Researcher: Which surface of the target, a DUF2007 domain-containing protein from an Armatimonadota bacterium, does this antibody Fv cover?
Target: MDMRWYILGERERQRIGQFVAVAAAYDDMTATLVRDHLLQNGIDAAFPPVFTLYWSKPTRIWVHADDEAEALRLLEELRARWVSN
Starting design: VH: QVQLKESGPGLVAPSQSLSITCTVSGFSSSFYEDHWVRQPPGKGLEWLGVISFFGETVYNSALMSRLSINRDNSKSQVFLKLNSLQTDDTAIYYCARAFSDLYSYLDYWGQGTLVTVSA VL: DIQMTQSPASLSASVGETVTITCRASENIRNYLAWYQHKQGKSPQLLVYNANNLAEGVPSRFSGSGSGTQFSLKINSLQPEDFGSYYCQHYYKPPGTFGGGTKLEIK

Here is the predicted structure of the unmutated complex.
């Protein structure tokens, strides 16, 4: 089964100031589900705005650098549930 | 309480530069993008540009040679600079804010500040 | 750049009438369209987002419709406070341009 999103590896986690990209998704619905999983678990998270250079696919999901480790842990849990069924 | 407030020079001479400051308060997240919009007297709204939460900018192509947008997160301020002013740059200038989402509509606006470019 | 063509440029109507304002995009913008109300001396106020969703606090007499390139804002049973200017804006891709506006005046 093709994954429509993935967790960014350490070398892929782009950093800009206090922000880090932690995941990417190939469609808007999937991106929203992944971002909302982080929000539901208390991690503030965002997409690049549609009016910026980052609006192309795959869409990256950004968190604060201080939240990186917990965000990755939550994304690993989501990935496991996503593929188990 | 969420607020945006523009502060500008009022009257500026042609060929000089315009600087406007937007001060933002009452927001709990830093994942916003900030826009500038102006309205010349008797005309419609004109989008000027945007700065993303991590500082990347996109400008109106007709103005991009004269326009810059910057942000100072430590002061919760966004700045508009427009160089080489002409009299048709006279307008009410607004800052506006959108959440950084797939749907970036402008749901927070400042009160606007009138800038008159006149000799 | 995507151009937004708004019509009519001005419209006169009486309290209690129903009016419709239209906006056409020069290319497909899906549903990435907002409507704003702008009264003289005030800042613009969001009315409708994503083509057909009312913003918080907006009366149900306002409704948005359309997708792709053709969009409409309908105001049922006009009230005195509805007179002013209306603008559409897309946010499909940079730059996010506004329509030319519609001035709604008392007949």
């Amino acid at each position: 089964m093709d994954m429509r999103w993935y967790i960014l590896g350490e070398r892929e986690r782009q950093r800009i100031g206090q922000f880090v990209a932690v995941a990417a998704a190939y469609d808007d619905m999937t991106a929203t589900l992944v971002r909302d999983h982080l929000l539901q678990n208390g991690i503030d998270a965002a997409f690049p705005p549609v009016f910026t250079l980052y609006w192309s696919k795959p869409t990256r999901i950004w968190v604060h650098a201080d939240d990186e480790a917990e965000a990755l842990r939550l994304l690993e849990e989501l990935r496991a549930r996503w593929v188990s069924n | 309480q969420v607020q945006l407030k523009e502060s500008g020079p009022g009257l500026v001479a042609p060929s000089q530069s315009l600087s406007i400051t937007c001060t933002v308060s009452g927001f709990s997240s830093s994942f916003y993008e900030d826009h500038w919009v102006r309205q010349p007297p008797g005309k419609g709204l004109e989008w000027l540009g945007v700065i993303s939460f991590f500082g990347e900018t996109v400008y109106n192509s007709a103005l991009m040679s004269r326009l810059s947008i910057n942000r100072d997160n430590s002061k919760s301020q966004v700045f508009l600079k427009l160089n080489s002013l002409q009299t048709d740059d006279t307008a009410i200038y607004y800052c506006a804010r959108a959440f950084s989402d797939l749907y970036s509509y402008l749901d927070y606006w400042g009160q606007g500040t009138l800038v008159t470019v006149s000799a | 750049d995507i151009q937004m063509t708004q019509s009519p440029a001005s419209l006169s109507a009486s309290v209690g009438e129903t009016v419709t304002i239209t906006c056409r995009a020069s290319e497909n913008i899906r549903n990435y369209l907002a409507w704003y109300q702008h009264k003289q001396g005030k800042s613009p106020q969001l009315l409708v987002y994503n083509a057909n969703n009312l913003a918080e606090g907006v009366p149900s007499r306002f409704s948005g419709s359309g997708s792709g390139t053709q969009f409409s804002l309908k105001i049922n049973s006009l009230q005195p406070e509805d007179f002013g200017s209306y603008y559409c804006q897309h946010y499909y891709k940079p730059p996010g341009t506004f329509g030319g506006g519609t001035k709604l005046e008392i007949k």

Modeller: It covers a largely hydrophobic patch, formed by the target's Asp44 to Phe51 loop and strand residues Phe19 and Trp62, with helical Asp28 and Arg35 alongside. Numbering is sequential along each chain. Every structure and verdict on binding here is computed, not measured.

Researcher: What happens with heavy Ser29Arg and Phe31Tyr?

Modeller: Ser29 hydrogen-bonds to target Asp44, and Phe31 lies against target Phe19, Asp44, Ala45, Ala46 and Val63. The mutant ranks worse than the start. Its pose is uncertain, so contacts cannot explain why.

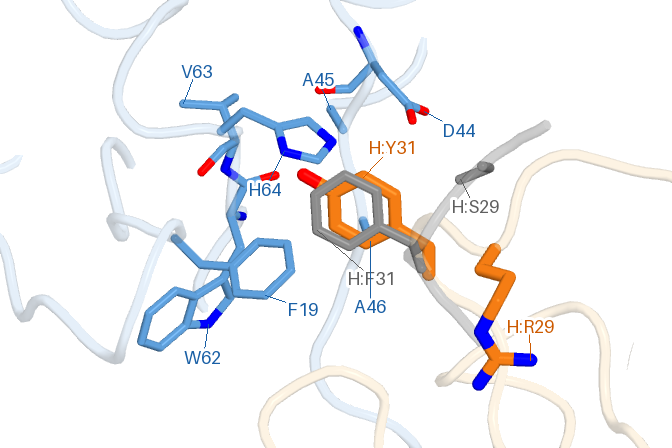
Heavy Ser29Arg and Phe31Tyr, overlaid on the earlier pose near target Phe19 and Asp44, with old side chains gray, new ones orange and target residues blue. Only one of the repeated predictions is pictured each time, with dashes for its possible hydrogen bonds; the description keeps to bonds found in a majority of the models.

Researcher: And heavy Ser30Asn with Ser100Tyr?

Modeller: Ser30 grazes target Phe19, while Ser100 brushes target Ala46, Phe47 and Pro49. This pair scores below the start, again without a reliable pose to interpret.

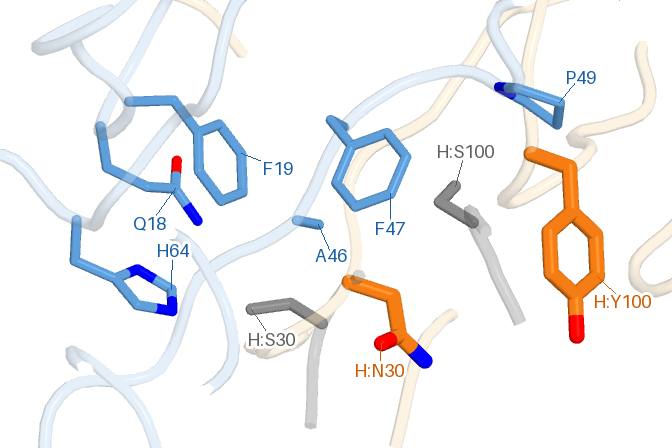
Heavy Ser30Asn and Ser100Tyr near target Phe19, Ala46 and Phe47.

Researcher: What about light Lys93Ile and Pro94Gly?

Modeller: Lys93 only skims target Phe51, and Pro94 rests on it. The modelled interface improves greatly, making this the best design so far. Ile93 lightly touches target Val50 and Gly94 grazes Phe51, while heavy Phe31 gains target Trp62 and heavy Phe54 gains target Pro48, though other contacts go. Removing a charge and a rigid ring may let the binder settle differently, but neither mutation is isolated.

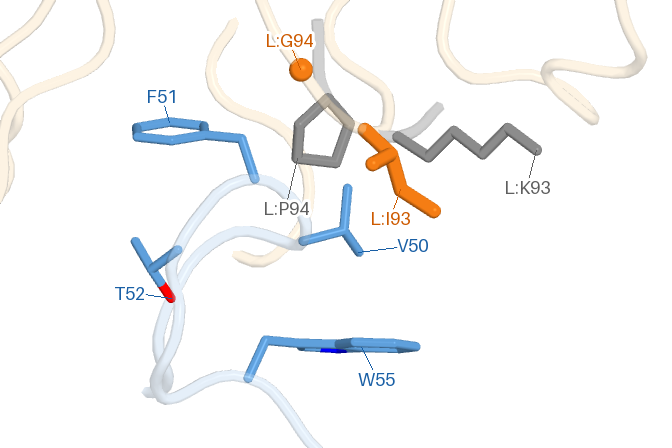
Light Lys93Ile and Pro94Gly beside target Val50 and Phe51.

Researcher: From there, heavy Phe54Leu with light Gly96Arg?

Modeller: Phe54 contacts target Ile16, Pro48, Tyr54 and Trp62; Gly96 has no lasting contact. The mutant ranks higher, and both mutations stay. Leu54 trades target Tyr54 for Phe19, Arg96 brushes target Val50, and heavy Phe53 gains target Ala46 and Phe47. Leucine may leave its neighbour more room, although the credit cannot be divided.

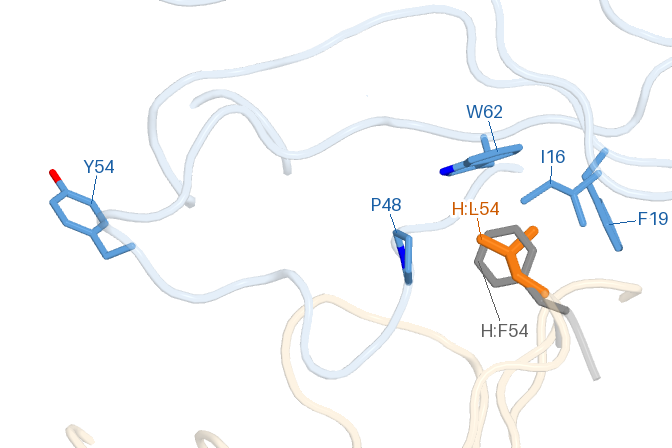
Heavy Phe54Leu among target Ile16, Phe19, Pro48 and Trp62.

Researcher: How does heavy Phe31Arg fare alone?

Modeller: Phe31 now sits against target Phe19, Asp44, Ala45, Ala46, Trp62 and Val63. The mutant scores below the best design so far. Arg31 forms a salt bridge with target Asp44 and touches Leu39 and Ala46, but leaves Phe19, Trp62 and Val63. The charge pair apparently cannot repay the lost hydrophobic packing.

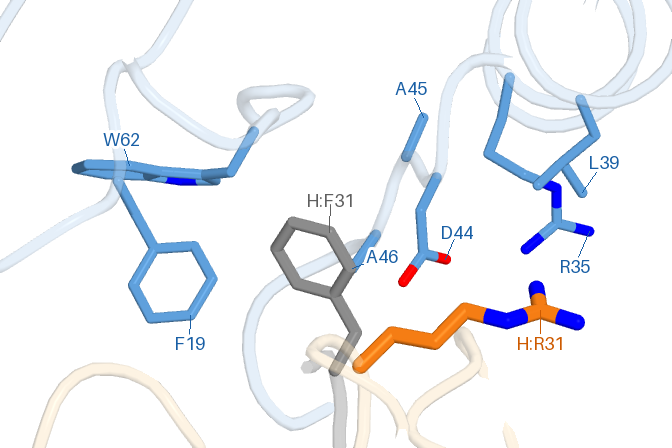
Heavy Phe31Arg near target Phe19, Leu39, Asp44 and Trp62.

Researcher: And heavy Phe99Arg?

Modeller: Phe99 makes no consistent contact with the target. With arginine the modelled interface improves, and the mutation is carried forward. Arg99 forms a salt bridge with target Asp44, and light Gly94 and Arg96 gain hydrogen bonds to the backbone of target Phe51 and Val50, respectively. This arginine probably pays because it reaches the acid without sacrificing packing on the target.

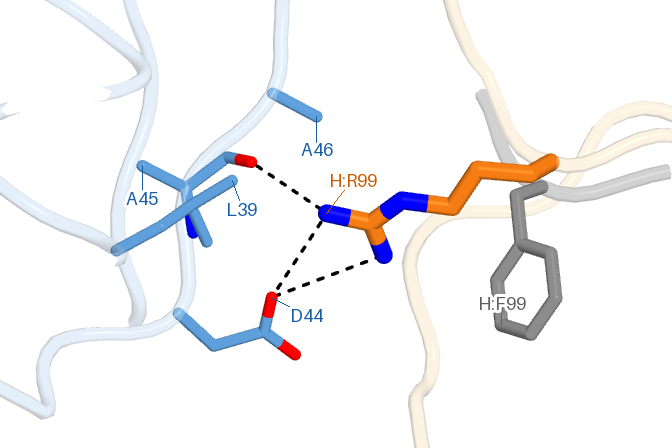
Heavy Phe99Arg near target Asp44 and Ala45.

Researcher: What do heavy Phe31Val and Asp101Glu do?

Modeller: Phe31 has its broad contact, here including target His64, and Asp101 pairs with target Arg35. The mutant ranks far lower. Glu101 keeps the salt bridge, but Val31 reaches only target Phe19 and Ala46, and heavy Phe53 and Leu54 lose target Pro48. Valine looks too small, though the longer acid may contribute.

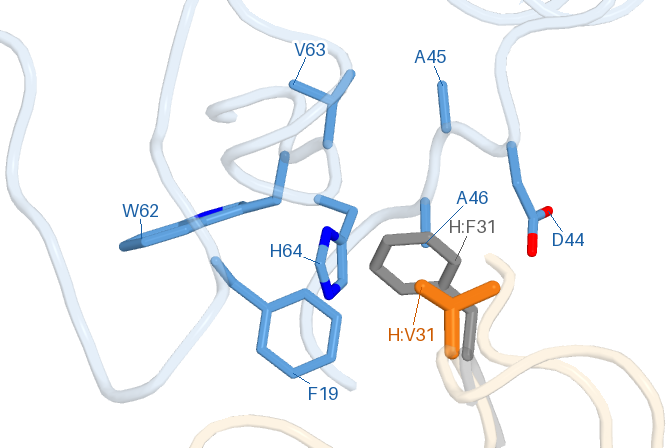
Heavy Phe31Val near target Phe19, Ala46 and Trp62.

Researcher: How about heavy Ser100Asp with light Arg30Asn?

Modeller: Ser100 lightly touches target Arg35, Ala46 and Phe47, and light Arg30 makes a salt bridge with target Asp28. The modelled interface deteriorates. Asp100 lies against target Pro49, Asn30 has no stable contact, and light Arg96 loses its hydrogen bond. Either the missing salt bridge or an acid beside a nonpolar ring could be responsible.

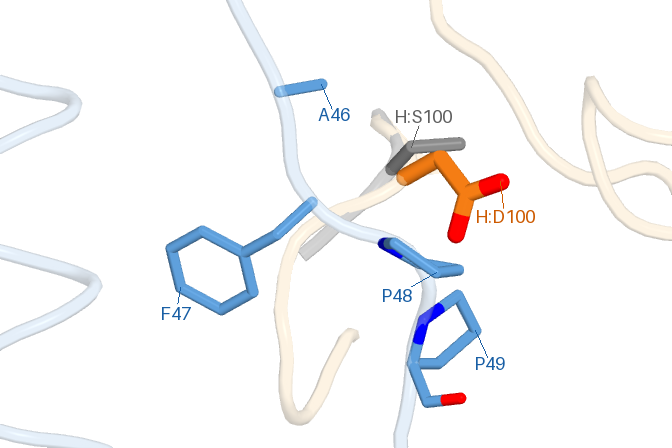
Heavy Ser100Asp beside target Ala46 through Pro49.

Researcher: What of heavy Ser30Gly and Phe53Lys?

Modeller: Ser30 leans on target Phe19, and Phe53 nestles among target Phe19, Ala46, Phe47, Pro48 and Trp62. This mutant scores far below the best design so far. No dependable pose emerges, so the cost of putting a charge in that hydrophobic pocket is only a plausible explanation.

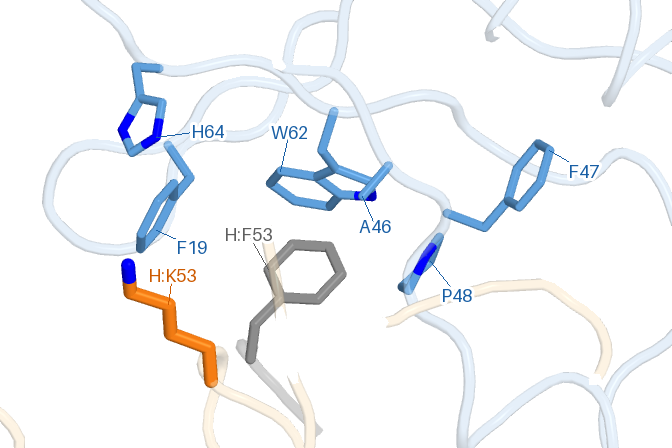
Heavy Phe53Lys near target Phe19, Phe47 and Trp62.

Researcher: And heavy Glu33Phe with Leu102Asn?

Modeller: Glu33 contacts target Pro49. Leu102 lies against target Asp28, Phe47 and Val50, with a backbone-to-backbone hydrogen bond to Val50. The pair ranks far worse. Phe33 touches target Pro48 and Pro49, but heavy Phe53 and Leu54 lose Pro48, and Asn102 merely grazes target Arg35. The new ring may displace its neighbours, while polar asparagine is probably a poor substitute for leucine.

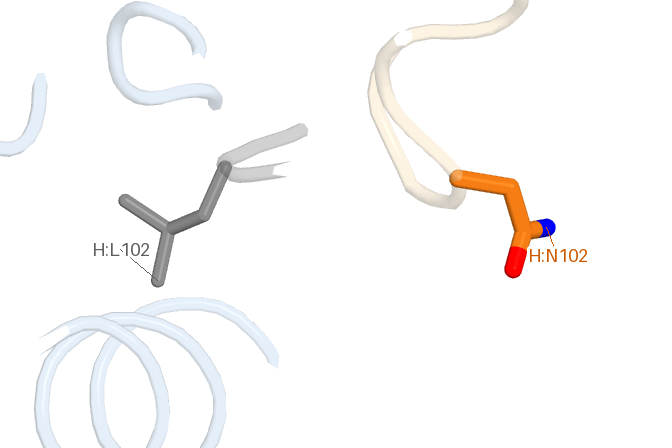
Heavy Leu102Asn, with the old binder overlaid on the new pose and no target residue near enough to draw.

Researcher: What does heavy Phe53Val do by itself?

Modeller: Phe53 fills the pocket of target Phe19, Ala46, Phe47, Pro48 and Trp62. The modelled interface deteriorates sharply. Val53 retains only Phe19, and heavy Leu102 loses its backbone hydrogen bond, although others form elsewhere. Being hydrophobic seems insufficient here without the ring's size and shape.

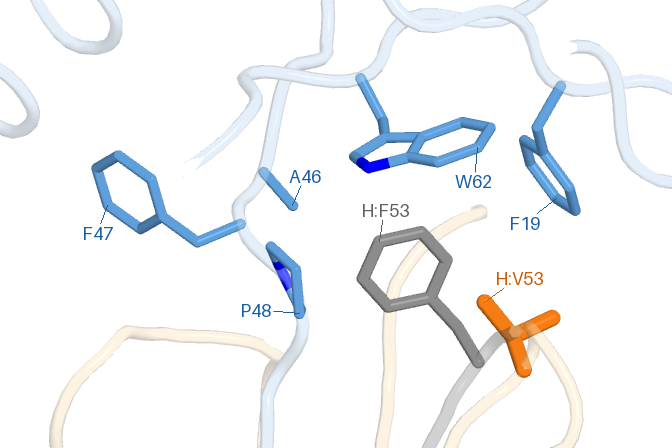
Heavy Phe53Val among target Phe19, Pro48 and Trp62.

Researcher: How do heavy Glu33Asp and Val58Tyr compare?

Modeller: Glu33 rests on target Pro49, and Val58 on target Phe51. The mutant scores above the best design so far and takes its place. Asp33 and Tyr58 keep those same partners, so the contacts do not explain the gain. Tyrosine may cover more of Phe51, or the shorter acid may fit more easily.

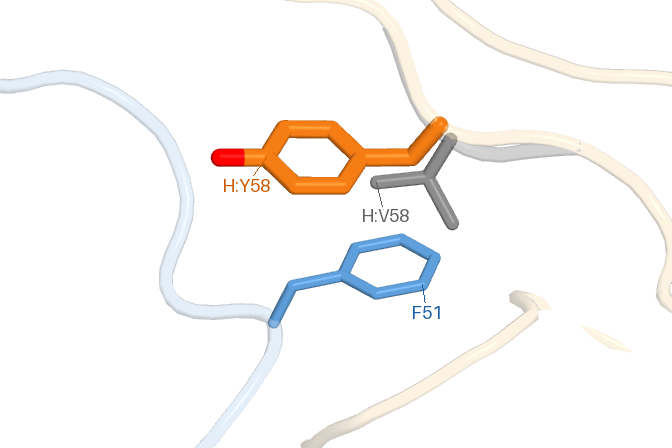
Heavy Val58Tyr beside target Phe51.

Researcher: What about heavy Phe31Ile with Arg99Asp?

Modeller: Phe31 spans target Phe19, Asp44 to Ala46, Trp62 and Val63. Arg99 pairs with target Asp44 and hydrogen-bonds to the backbone of Ala45. This mutant ranks lower. Ile31 gains target His64 but loses Trp62 and Val63, and Asp99 holds no contact. Both losses may matter, and Asp44 would be expected to repel a nearby acid.

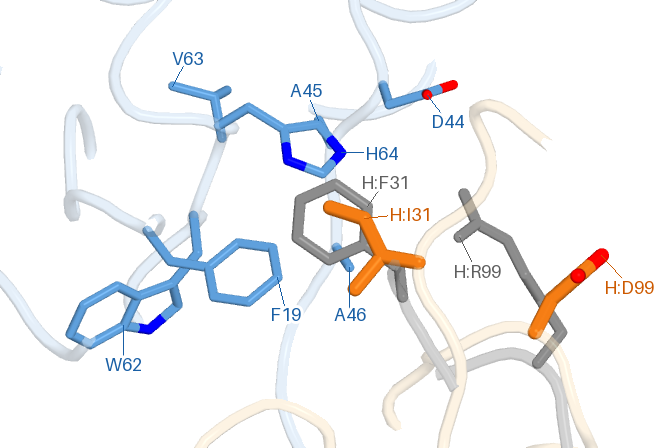
Heavy Phe31Ile and Arg99Asp near target Phe19, Asp44 and Trp62.

Researcher: And heavy Phe53Tyr?

Modeller: Phe53 still touches target Phe19, Ala46, Phe47, Pro48 and Trp62. With tyrosine the design ranks far worse. Tyr53 adds hydrogen bonds to the backbone of target Ala46 and Phe47 but loses Pro48. Burying the hydroxyl may cost more than those bonds return, or shift the ring. Together with valine and lysine, this suggests a pocket selective for both shape and nonpolar character.

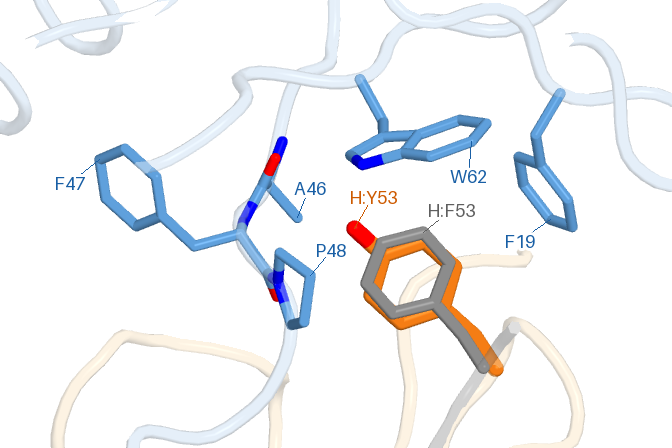
Heavy Phe53Tyr near target Ala46, Phe47 and Pro48.

Researcher: What happens with heavy Tyr58Gly and Tyr103Asp?

Modeller: Tyr58 lies on target Phe51; Tyr103 contacts target Asp28 and Val50 and hydrogen-bonds to Asp28. The mutant scores far below the best design so far. Gly58 scarcely reaches Phe51, Asp103 turns to a salt bridge with target Arg35, and heavy Leu102 and light Arg96 both lose their hydrogen bonds to target Val50. Removing two rings probably loosens the hold on that loop, though their shares are unknown.

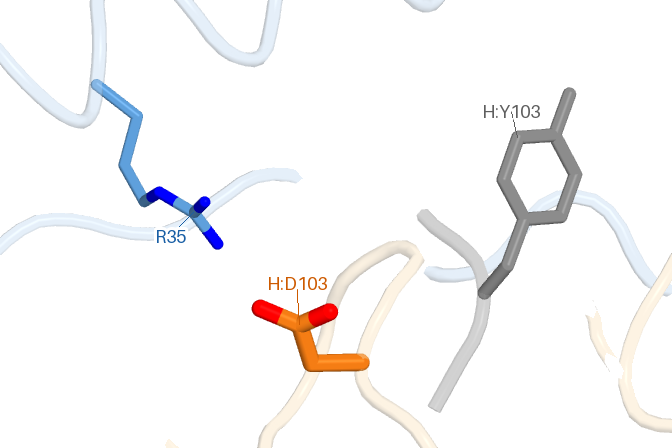
Heavy Tyr103Asp near target Arg35, with the old binder overlaid on the new pose.

Researcher: Which design comes out best overall?

Modeller: The one carrying heavy Glu33Asp, Phe54Leu, Val58Tyr and Phe99Arg, with light Lys93Ile, Pro94Gly and Gly96Arg. It ranks far higher than the start, and its interface is predicted with confidence.
Final design: VH: QVQLKESGPGLVAPSQSLSITCTVSGFSSSFYDDHWVRQPPGKGLEWLGVISFLGETYYNSALMSRLSINRDNSKSQVFLKLNSLQTDDTAIYYCARARSDLYSYLDYWGQGTLVTVSA VL: DIQMTQSPASLSASVGETVTITCRASENIRNYLAWYQHKQGKSPQLLVYNANNLAEGVPSRFSGSGSGTQFSLKINSLQPEDFGSYYCQHYYIGPRTFGGGTKLEIK

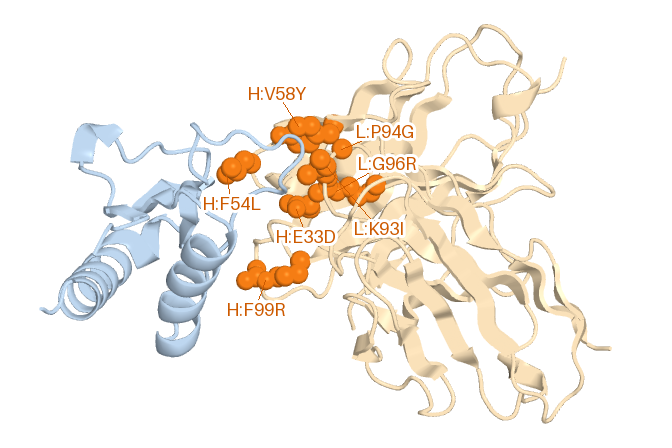
The whole final complex, with the target pale blue, the binder pale orange and side chains that differ from the start as orange spheres.

Researcher: So what does this target want from a binder?

Modeller: The predictions favor phenylalanine at heavy 31 and 53, packed against target Phe19, Ala46 and Trp62, with leucine at heavy 54 beside them. Around target Val50 and Phe51, they favor heavy Tyr58, Leu102 and Tyr103 and light Ile93, Gly94 and Arg96, though all those were changed only in pairs.

Charges do best where they complement the target at the patch's edge: heavy Arg99 with target Asp44, the one such gain shown in isolation, heavy Asp101 with target Arg35, and light Arg30 with target Asp28. The predictions argue against shrinking the central rings, adding charge or a hydroxyl to them, or trading broad packing for a new salt bridge or hydrogen bond.